Biochemist: How does a small helical binder cover a broad hydrophobic patch while accommodating the charges around its rim? That is the problem at this site on the dual specificity protein phosphatase MPK-4-like from Acalyptratae.

The target sequence is: MAQKHQARSGKPQDSGSLAREDFDGGPVSIDEIETGLFLGNLTAATHMETLKSFKITHILTLDSVPLPKHILEAGFLTTKYIQIADMPREDILQHLEGCVNFISSALDQNGIVLVHW

The starting 63-residue minibinder is: MSERERRLAELAEMFNSFLDELEEELRERREDGSEARRRFREKMKEVFRNILRFLREMKEEER

A model of the two together, with the target as the first chain:
């Protein structure tokens, strides 16, 4: 096994586990690509200290599973989950519009957006 | 028809291609250092930069 993921306390006991943390190894990855817009990995999106340090107020999740409850229930975050498997390509404009509207709302509130996968 | 509609259609094509690649990335669970993962990150940057540019253009028009 790789040498990096050593902190396992609190891991789910089921084989499926509620988040992708079981197989999403590696450190936090988060980069600002434009003023107020960050791209990052699942580790960044589930790490409360990182979210607070970068002052993230909005998370757009592009994944097959939603974020864990402790992130979704944090009072300082507004989240949007897009289940990629449920995006019929014939409705691609509608789905794009959803992403655009989410980001527009965040920017109007002077929020800081993290997009992750 | 309108310039707004043209820009949105271009974004939709990029978004559609990006979703195909995203589905493959989620299915493959590749290591972070792979060239394919690096190229996907660059495509994601391009898509969301274009979304922001579109939003700025809409706000200037609405002023």
């Amino acid at each position: 096994m790789a040498q990096k993921h050593q902190a396992r306390s609190g891991k789910p006991q089921d084989s499926g586990s509620l988040a992708r943390e079981d197989f999403d190894g590696g450190p936090v990855s988060i980069d600002e690509i434009e003023t107020g817009l960050f791209l990052g990995n699942l580790t960044a999106a589930t790490h409360m200290e990182t979210l607070k340090s970068f002052k993230i107020t909005h998370i757009l999740t592009l994944d097959s599973v939603p974020l864990p409850k402790h992130i979704l229930e944090a009072g300082f975050l507004t989240t949007k989950y897009i289940q990629i498997a449920d995006m019929p390509r014939e409705d691609i404009l509608q789905h794009l519009e959803g992403c655009v509207n989410f980001i527009s709302s965040a920017l109007d509130q002077n929020g800081i957006v993290l997009v992750h996968w | 028809m309108s310039e707004r509609e043209r820009r949105l259609a271009e974004l939709a094509e990029m978004f559609n291609s990006f979703l195909d690649e995203l589905e493959e990335e989620l299915r493959e669970r590749r290591e972070d250092g792979s060239e394919a993962r690096r190229r996907f990150r660059e495509k994601m940057k391009e898509v969301f930069r274009n979304i922001l540019r579109f939003l700025r253009e809409m706000k200037e028009e609405e002023r």

Structural biologist: All structures and changes in binding here come from computation, not experiment. Replacements are always in the binder, and each candidate is compared with the template, the best design so far.

Biochemist: What about leucine 26 to aspartate with arginine 29 to phenylalanine?

Structural biologist: The predicted effect is strongly negative, and no reliable pose emerges. Leu26 lies against target Asp63, so aspartate may bring charge repulsion, though either replacement could be responsible.

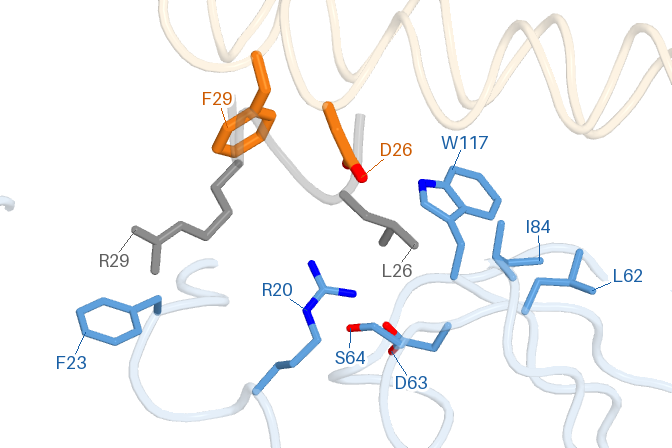
Leucine 26 to aspartate and arginine 29 to phenylalanine, overlaid on the template pose near target Asp63 and Trp117, with old side chains gray, new ones orange and target residues blue. The close-ups each come from a single predicted structure, whose polar contacts are dashed; the text goes by what most predictions agree on, which may be fewer bonds.

Biochemist: And methionine 44 to tryptophan, in the second helix?

Structural biologist: It is predicted to be harmless, with no gain. Methionine packs against target Leu39 and Trp117, whereas tryptophan only grazes Trp117. Other binder residues pick up contact with Trp117, perhaps compensating.

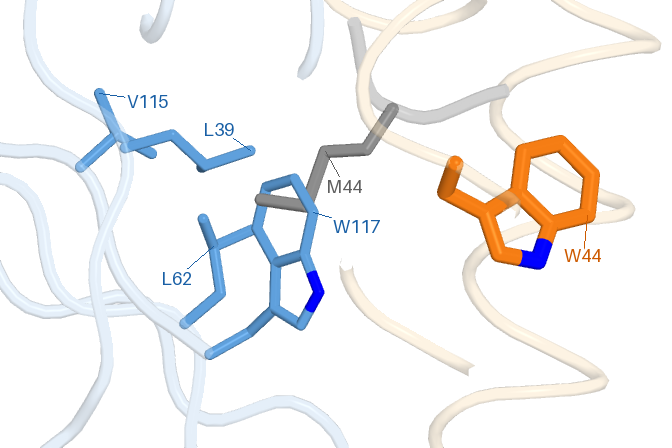
Methionine 44 to tryptophan, by target Leu39 and Trp117.

Biochemist: Alanine 12 to aspartate, plus arginine 37 to tyrosine?

Structural biologist: The modelled interface deteriorates severely, leaving no trustworthy pose. Ala12 skims target Ile92, Leu93 and Leu96, probably poor surroundings for a carboxylate. The tyrosine's share is unknown.

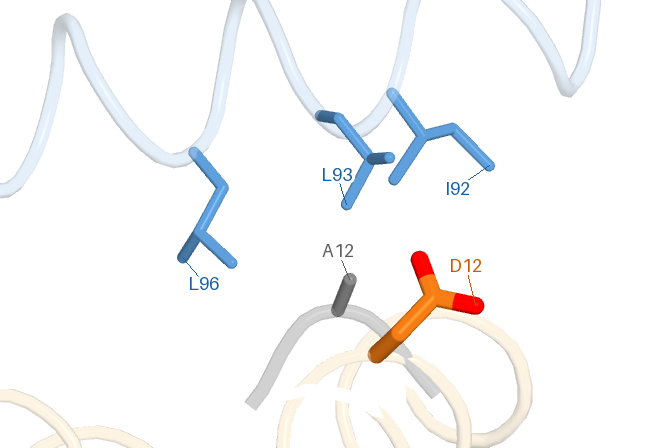
Alanine 12 to aspartate, near target Ile92, Leu93 and Leu96.

Biochemist: Leucine 11 to lysine and leucine 52 to glutamate?

Structural biologist: This candidate is far inferior by the score, and its placement is uncertain. Leu11 brushes target Leu96, while Leu52 meets target Glu34 and Leu37. Both new charges would approach hydrophobic surface, and the glutamate may also repel the target's Glu34.

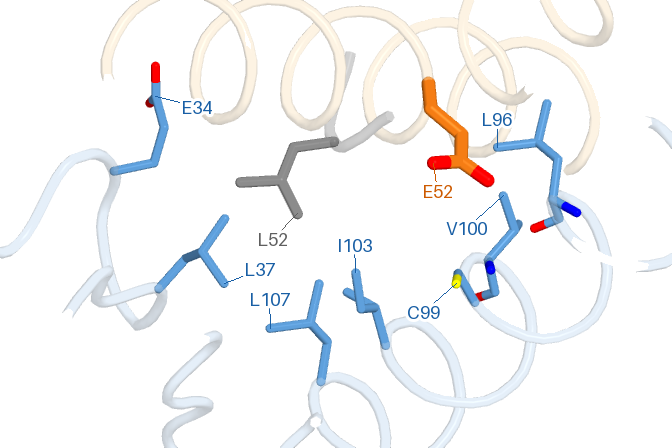
Leucine 52 to glutamate, overlaid on the template pose near target Glu34 and Leu37.

Biochemist: Serine 34 to glutamate with leucine 55 to valine?

Structural biologist: The modelled interface improves greatly, and this becomes the template. Binder position 34 makes no lasting contact either way. Valine keeps leucine's packing against target Val100 and Ser104, while binder Arg56 gains a hydrogen bond to the target's Thr35 backbone, and Lys59 one to Ser104. A shorter side chain may let the helix settle, but neither replacement is isolated.

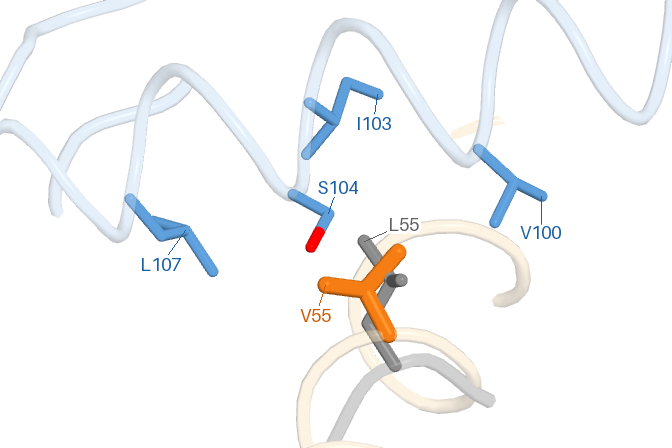
Leucine 55 to valine, facing target Val100 and Ser104.

Biochemist: Leucine 8 to isoleucine and phenylalanine 54 to arginine?

Structural biologist: The predicted effect is neutral, although the pose shifts. Position 8 exchanges a glancing contact with target Leu96 for packing on Leu93, while position 54 loses target Val100. These may offset each other.

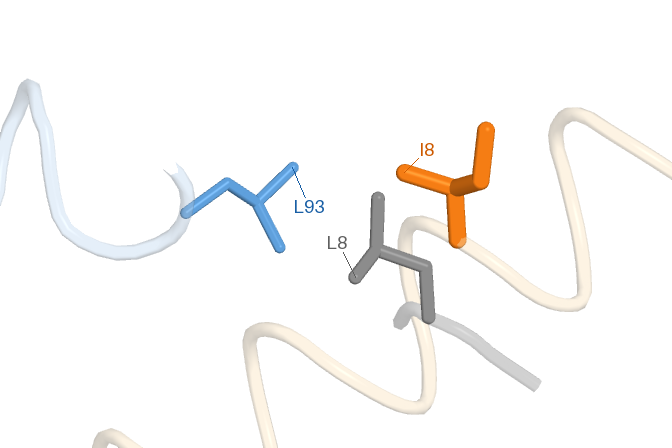
Leucine 8 to isoleucine beside target Leu93, with the old binder overlaid on the new pose.

Biochemist: Glutamate 25 to isoleucine with leucine 52 to threonine?

Structural biologist: The pair is predicted to be harmless but no better. Position 25 still just reaches target Trp117. Threonine keeps target Glu34 but loses Leu37 and Leu107, so a smaller, uncharged residue seems tolerable here.

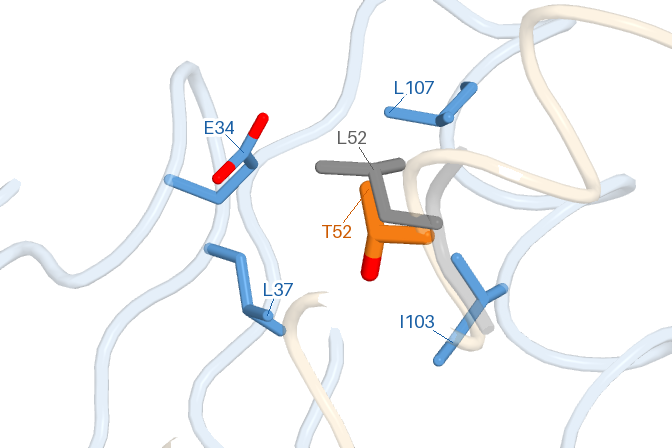
Leucine 52 to threonine, near target Glu34, Leu37 and Leu107.

Biochemist: Arginine 37 to isoleucine alone?

Structural biologist: It is superior by the score and joins the template. Neither side chain holds a target contact, and binder Arg56 loses its hydrogen bond, so the contacts do not explain the gain.

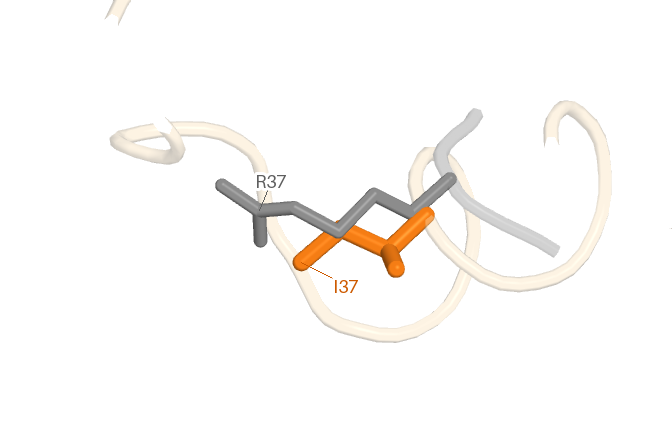
Arginine 37 to isoleucine, with no target residue close enough to draw.

Biochemist: Glycine 33 to leucine, in the binder's loop?

Structural biologist: That is predicted to be very harmful. Neither residue engages the target, yet binder Leu8, Leu11 and Phe15 lose contacts as others form. Glycine may allow a turn that leucine strains.

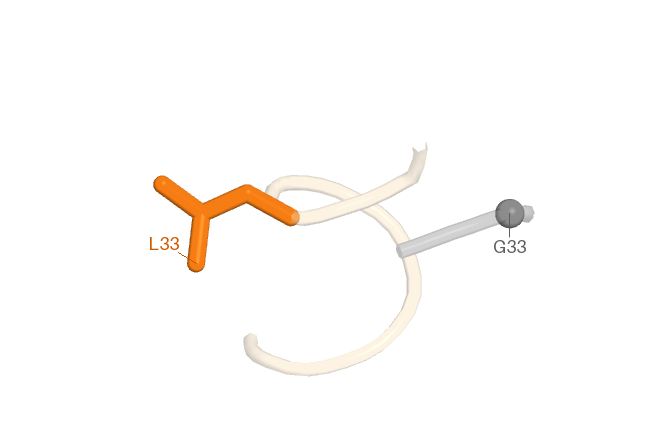
Glycine 33 to leucine, with the old binder overlaid on the new pose and no target residue nearby.

Biochemist: Glutamate 3 to tyrosine and asparagine 16 to alanine?

Structural biologist: The predicted effect is positive, and both enter the template. Position 3 stays off the target. Alanine keeps asparagine's contact with target Ile92, perhaps suiting that nonpolar neighbour and the binder's helix better. Binder Phe48 gains target Cys99, and Leu52 gains Leu107, but the credit cannot be divided.

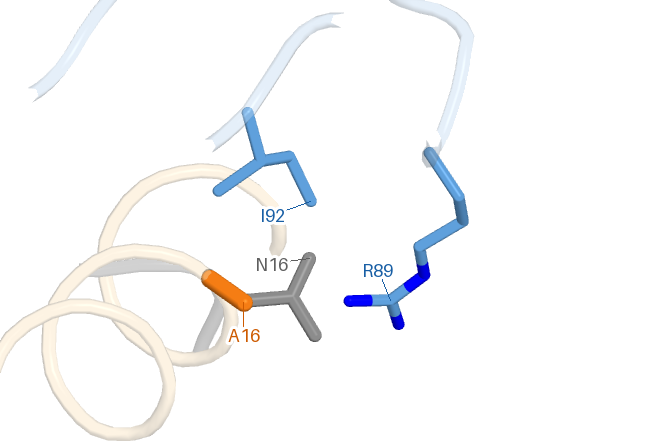
Asparagine 16 to alanine, beside target Arg89 and Ile92.

Biochemist: Alanine 9 to arginine with phenylalanine 54 to leucine?

Structural biologist: The modelled interface deteriorates sharply. Arginine newly reaches target Leu93, which binder Leu8 loses, and leucine scarcely meets target Val100, where phenylalanine packs. Since an earlier candidate tolerates losing Phe54, Arg9 may be the intruder.

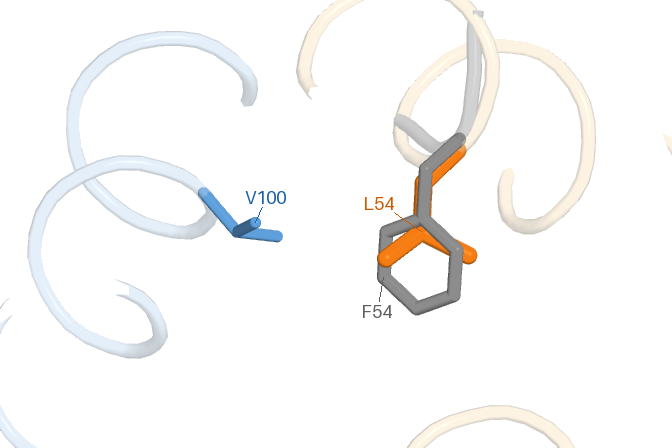
Phenylalanine 54 to leucine, beside target Val100.

Biochemist: Leucine 19 to alanine and phenylalanine 40 to valine?

Structural biologist: This is far inferior by the score, with no dependable pose. Leu19 covers target Ile92 and Phe40 covers target Trp117, so shrinking both probably removes too much hydrophobic packing.

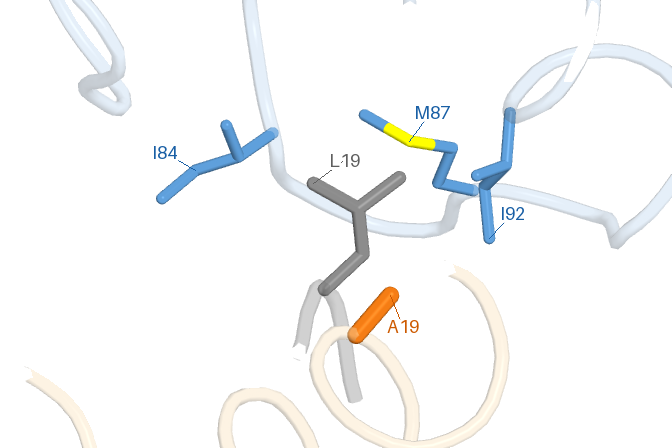
Leucine 19 to alanine, near target Ile84, Met87 and Ile92.

Biochemist: Glutamate 23 to methionine with lysine 45 to arginine?

Structural biologist: Together they are predicted to be harmful. Methionine keeps target Ile84 but loses Ala85 and glutamate's hydrogen bond to the Asp86 backbone. Arginine keeps target Ile33 and adds a salt bridge to Asp31. The lost hydrogen bond may outweigh both that bridge and the removal of a like charge near Asp86.

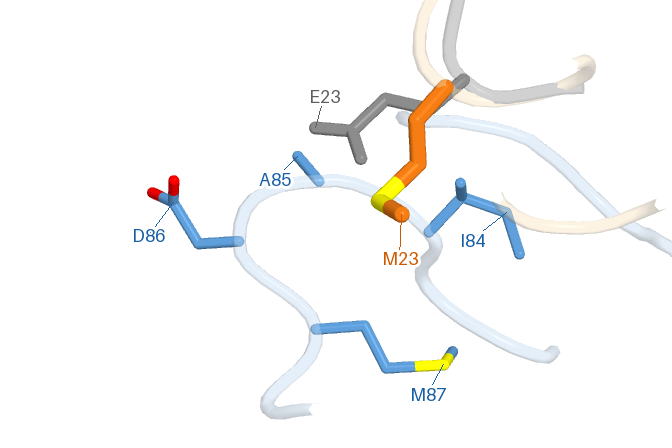
Glutamate 23 to methionine, by target Ile84, Ala85 and Asp86.

Biochemist: Lysine 45 to alanine and valine 55 to histidine?

Structural biologist: The predicted effect is negative. Alanine still touches target Ile33, while histidine keeps target Ser104 but loses Val100. A polar ring may fit less well than compact valine, though the alanine could contribute.

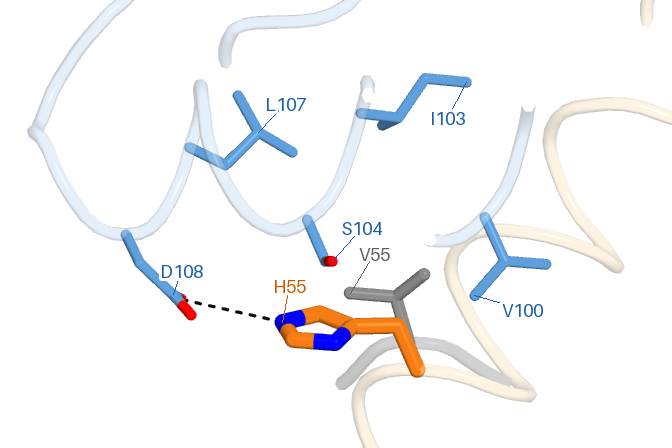
Valine 55 to histidine, near target Val100 and Ser104.

Biochemist: Phenylalanine 18 to tyrosine with arginine 29 to leucine?

Structural biologist: The modelled interface deteriorates markedly. Position 18 loses target Leu62, perhaps because a hydroxyl is costly to bury there, and leucine cannot keep arginine's salt bridge to target Asp63. Either loss could matter.

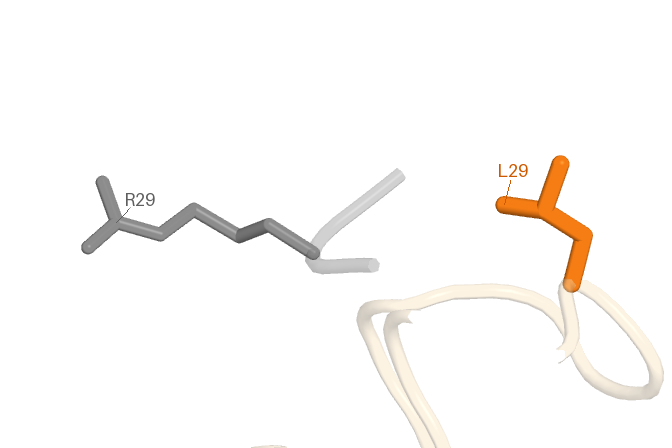
Arginine 29 to leucine, with the old binder overlaid on the new pose and no target residue nearby.

Biochemist: Arginine 30 to lysine and arginine 41 to aspartate?

Structural biologist: By the score, this candidate is much inferior. Position 30 has no steady contact. Arg41 forms a salt bridge with target Asp31, hydrogen bonds to Ser29 and the Leu39 backbone, and packs on Leu39 and Trp117. Aspartate offers only a hydrogen bond to Trp117, and may repel Asp31.

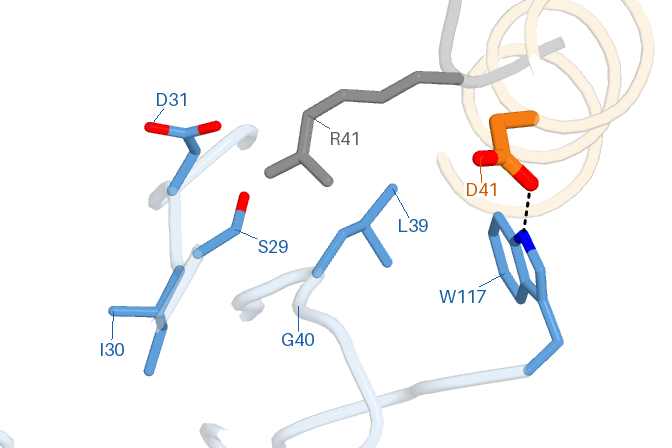
Arginine 41 to aspartate, near target Ser29, Asp31, Leu39 and Trp117.

Biochemist: Leucine 22 to phenylalanine with phenylalanine 40 to methionine?

Structural biologist: The combination is predicted to be harmful. Both positions still meet target Trp117, but Phe22 loses leucine's contacts with target Leu62 and Ile84. A flat ring may fit that space poorly, though methionine may share the blame.

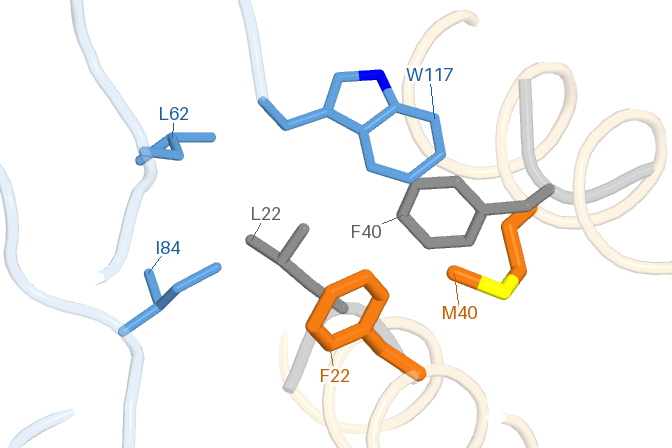
Leucine 22 to phenylalanine and phenylalanine 40 to methionine, around target Leu62, Ile84 and Trp117.

Biochemist: What does glycine 33 to leucine do on the present template?

Structural biologist: Its predicted effect is again strongly negative. With no target contact before or after, the loop's geometry remains a plausible but unproven cause.

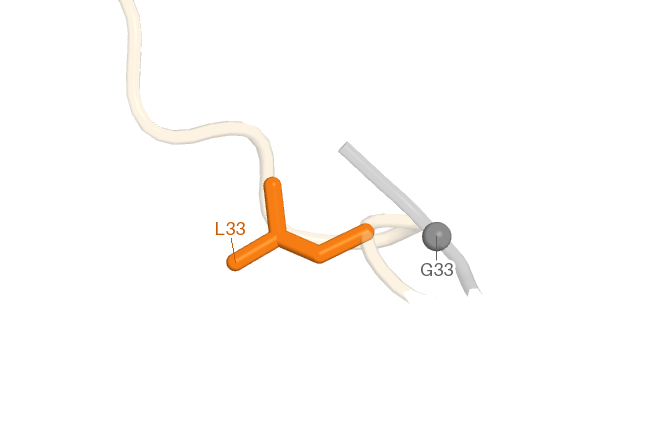
Glycine 33 to leucine, with no target residue close enough to draw.

Biochemist: And arginine 41 to threonine?

Structural biologist: It is predicted to be harmless, leaving the template unchanged. Threonine gives up arginine's whole network and only brushes target Leu39, but binder Lys45 takes over the salt bridge to target Asp31. The earlier aspartate candidate may therefore suffer more from added charge than from losing arginine.

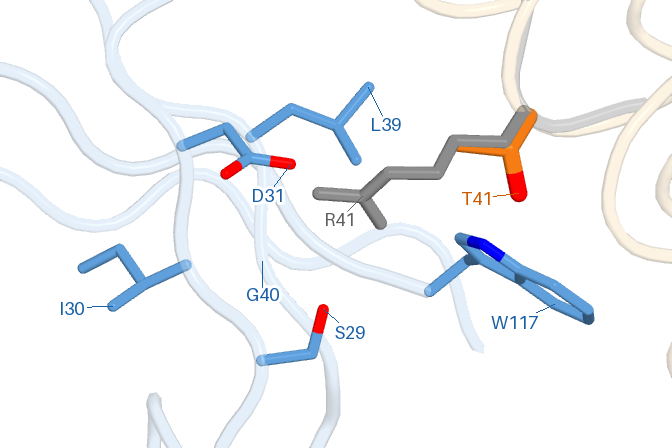
Arginine 41 to threonine, near target Asp31 and Leu39.

Biochemist: Which design is best overall?

Structural biologist: The template carrying Tyr3, Ala16, Glu34, Ile37 and Val55 is far superior to the start by the score, with a confidently modelled interface.

Its sequence is: MSYRERRLAELAEMFASFLDELEEELRERREDGEEAIRRFREKMKEVFRNILRFVREMKEEER

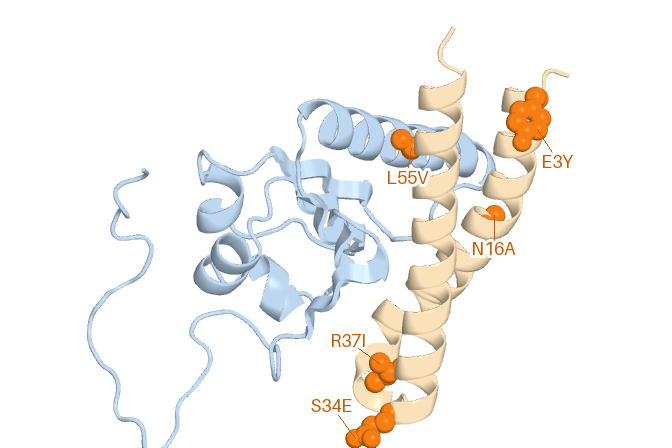
The final complex, with the target pale blue, the binder pale orange and side chains differing from the start as orange spheres.

Biochemist: So what does this target want from a binder?

Structural biologist: The predictions favor two hydrophobic helical faces. On the first, binder Leu8, Leu11, Phe15 and Leu19 cover the target helix around Ile92 and Leu96, while Phe18 and Leu22 meet target Leu62. On the second, Phe40 and Met44 meet target Trp117, and Phe48 packs among target Leu60, Leu62, Ile103 and Val115. The favored designs have small nonpolar residues at binder positions 16 and 55.

At the rim, the models favor positive side chains facing target Asp31, Glu34, Asp63 and Asp108, and binder Glu23 reaching the target's Asp86 backbone. They favor keeping the binder's loop glycine, Gly33. With the caution that most evidence comes from paired replacements, avoid acids at binder positions 12, 26, 41 and 52, and avoid shrinking Leu19 and Phe40 together.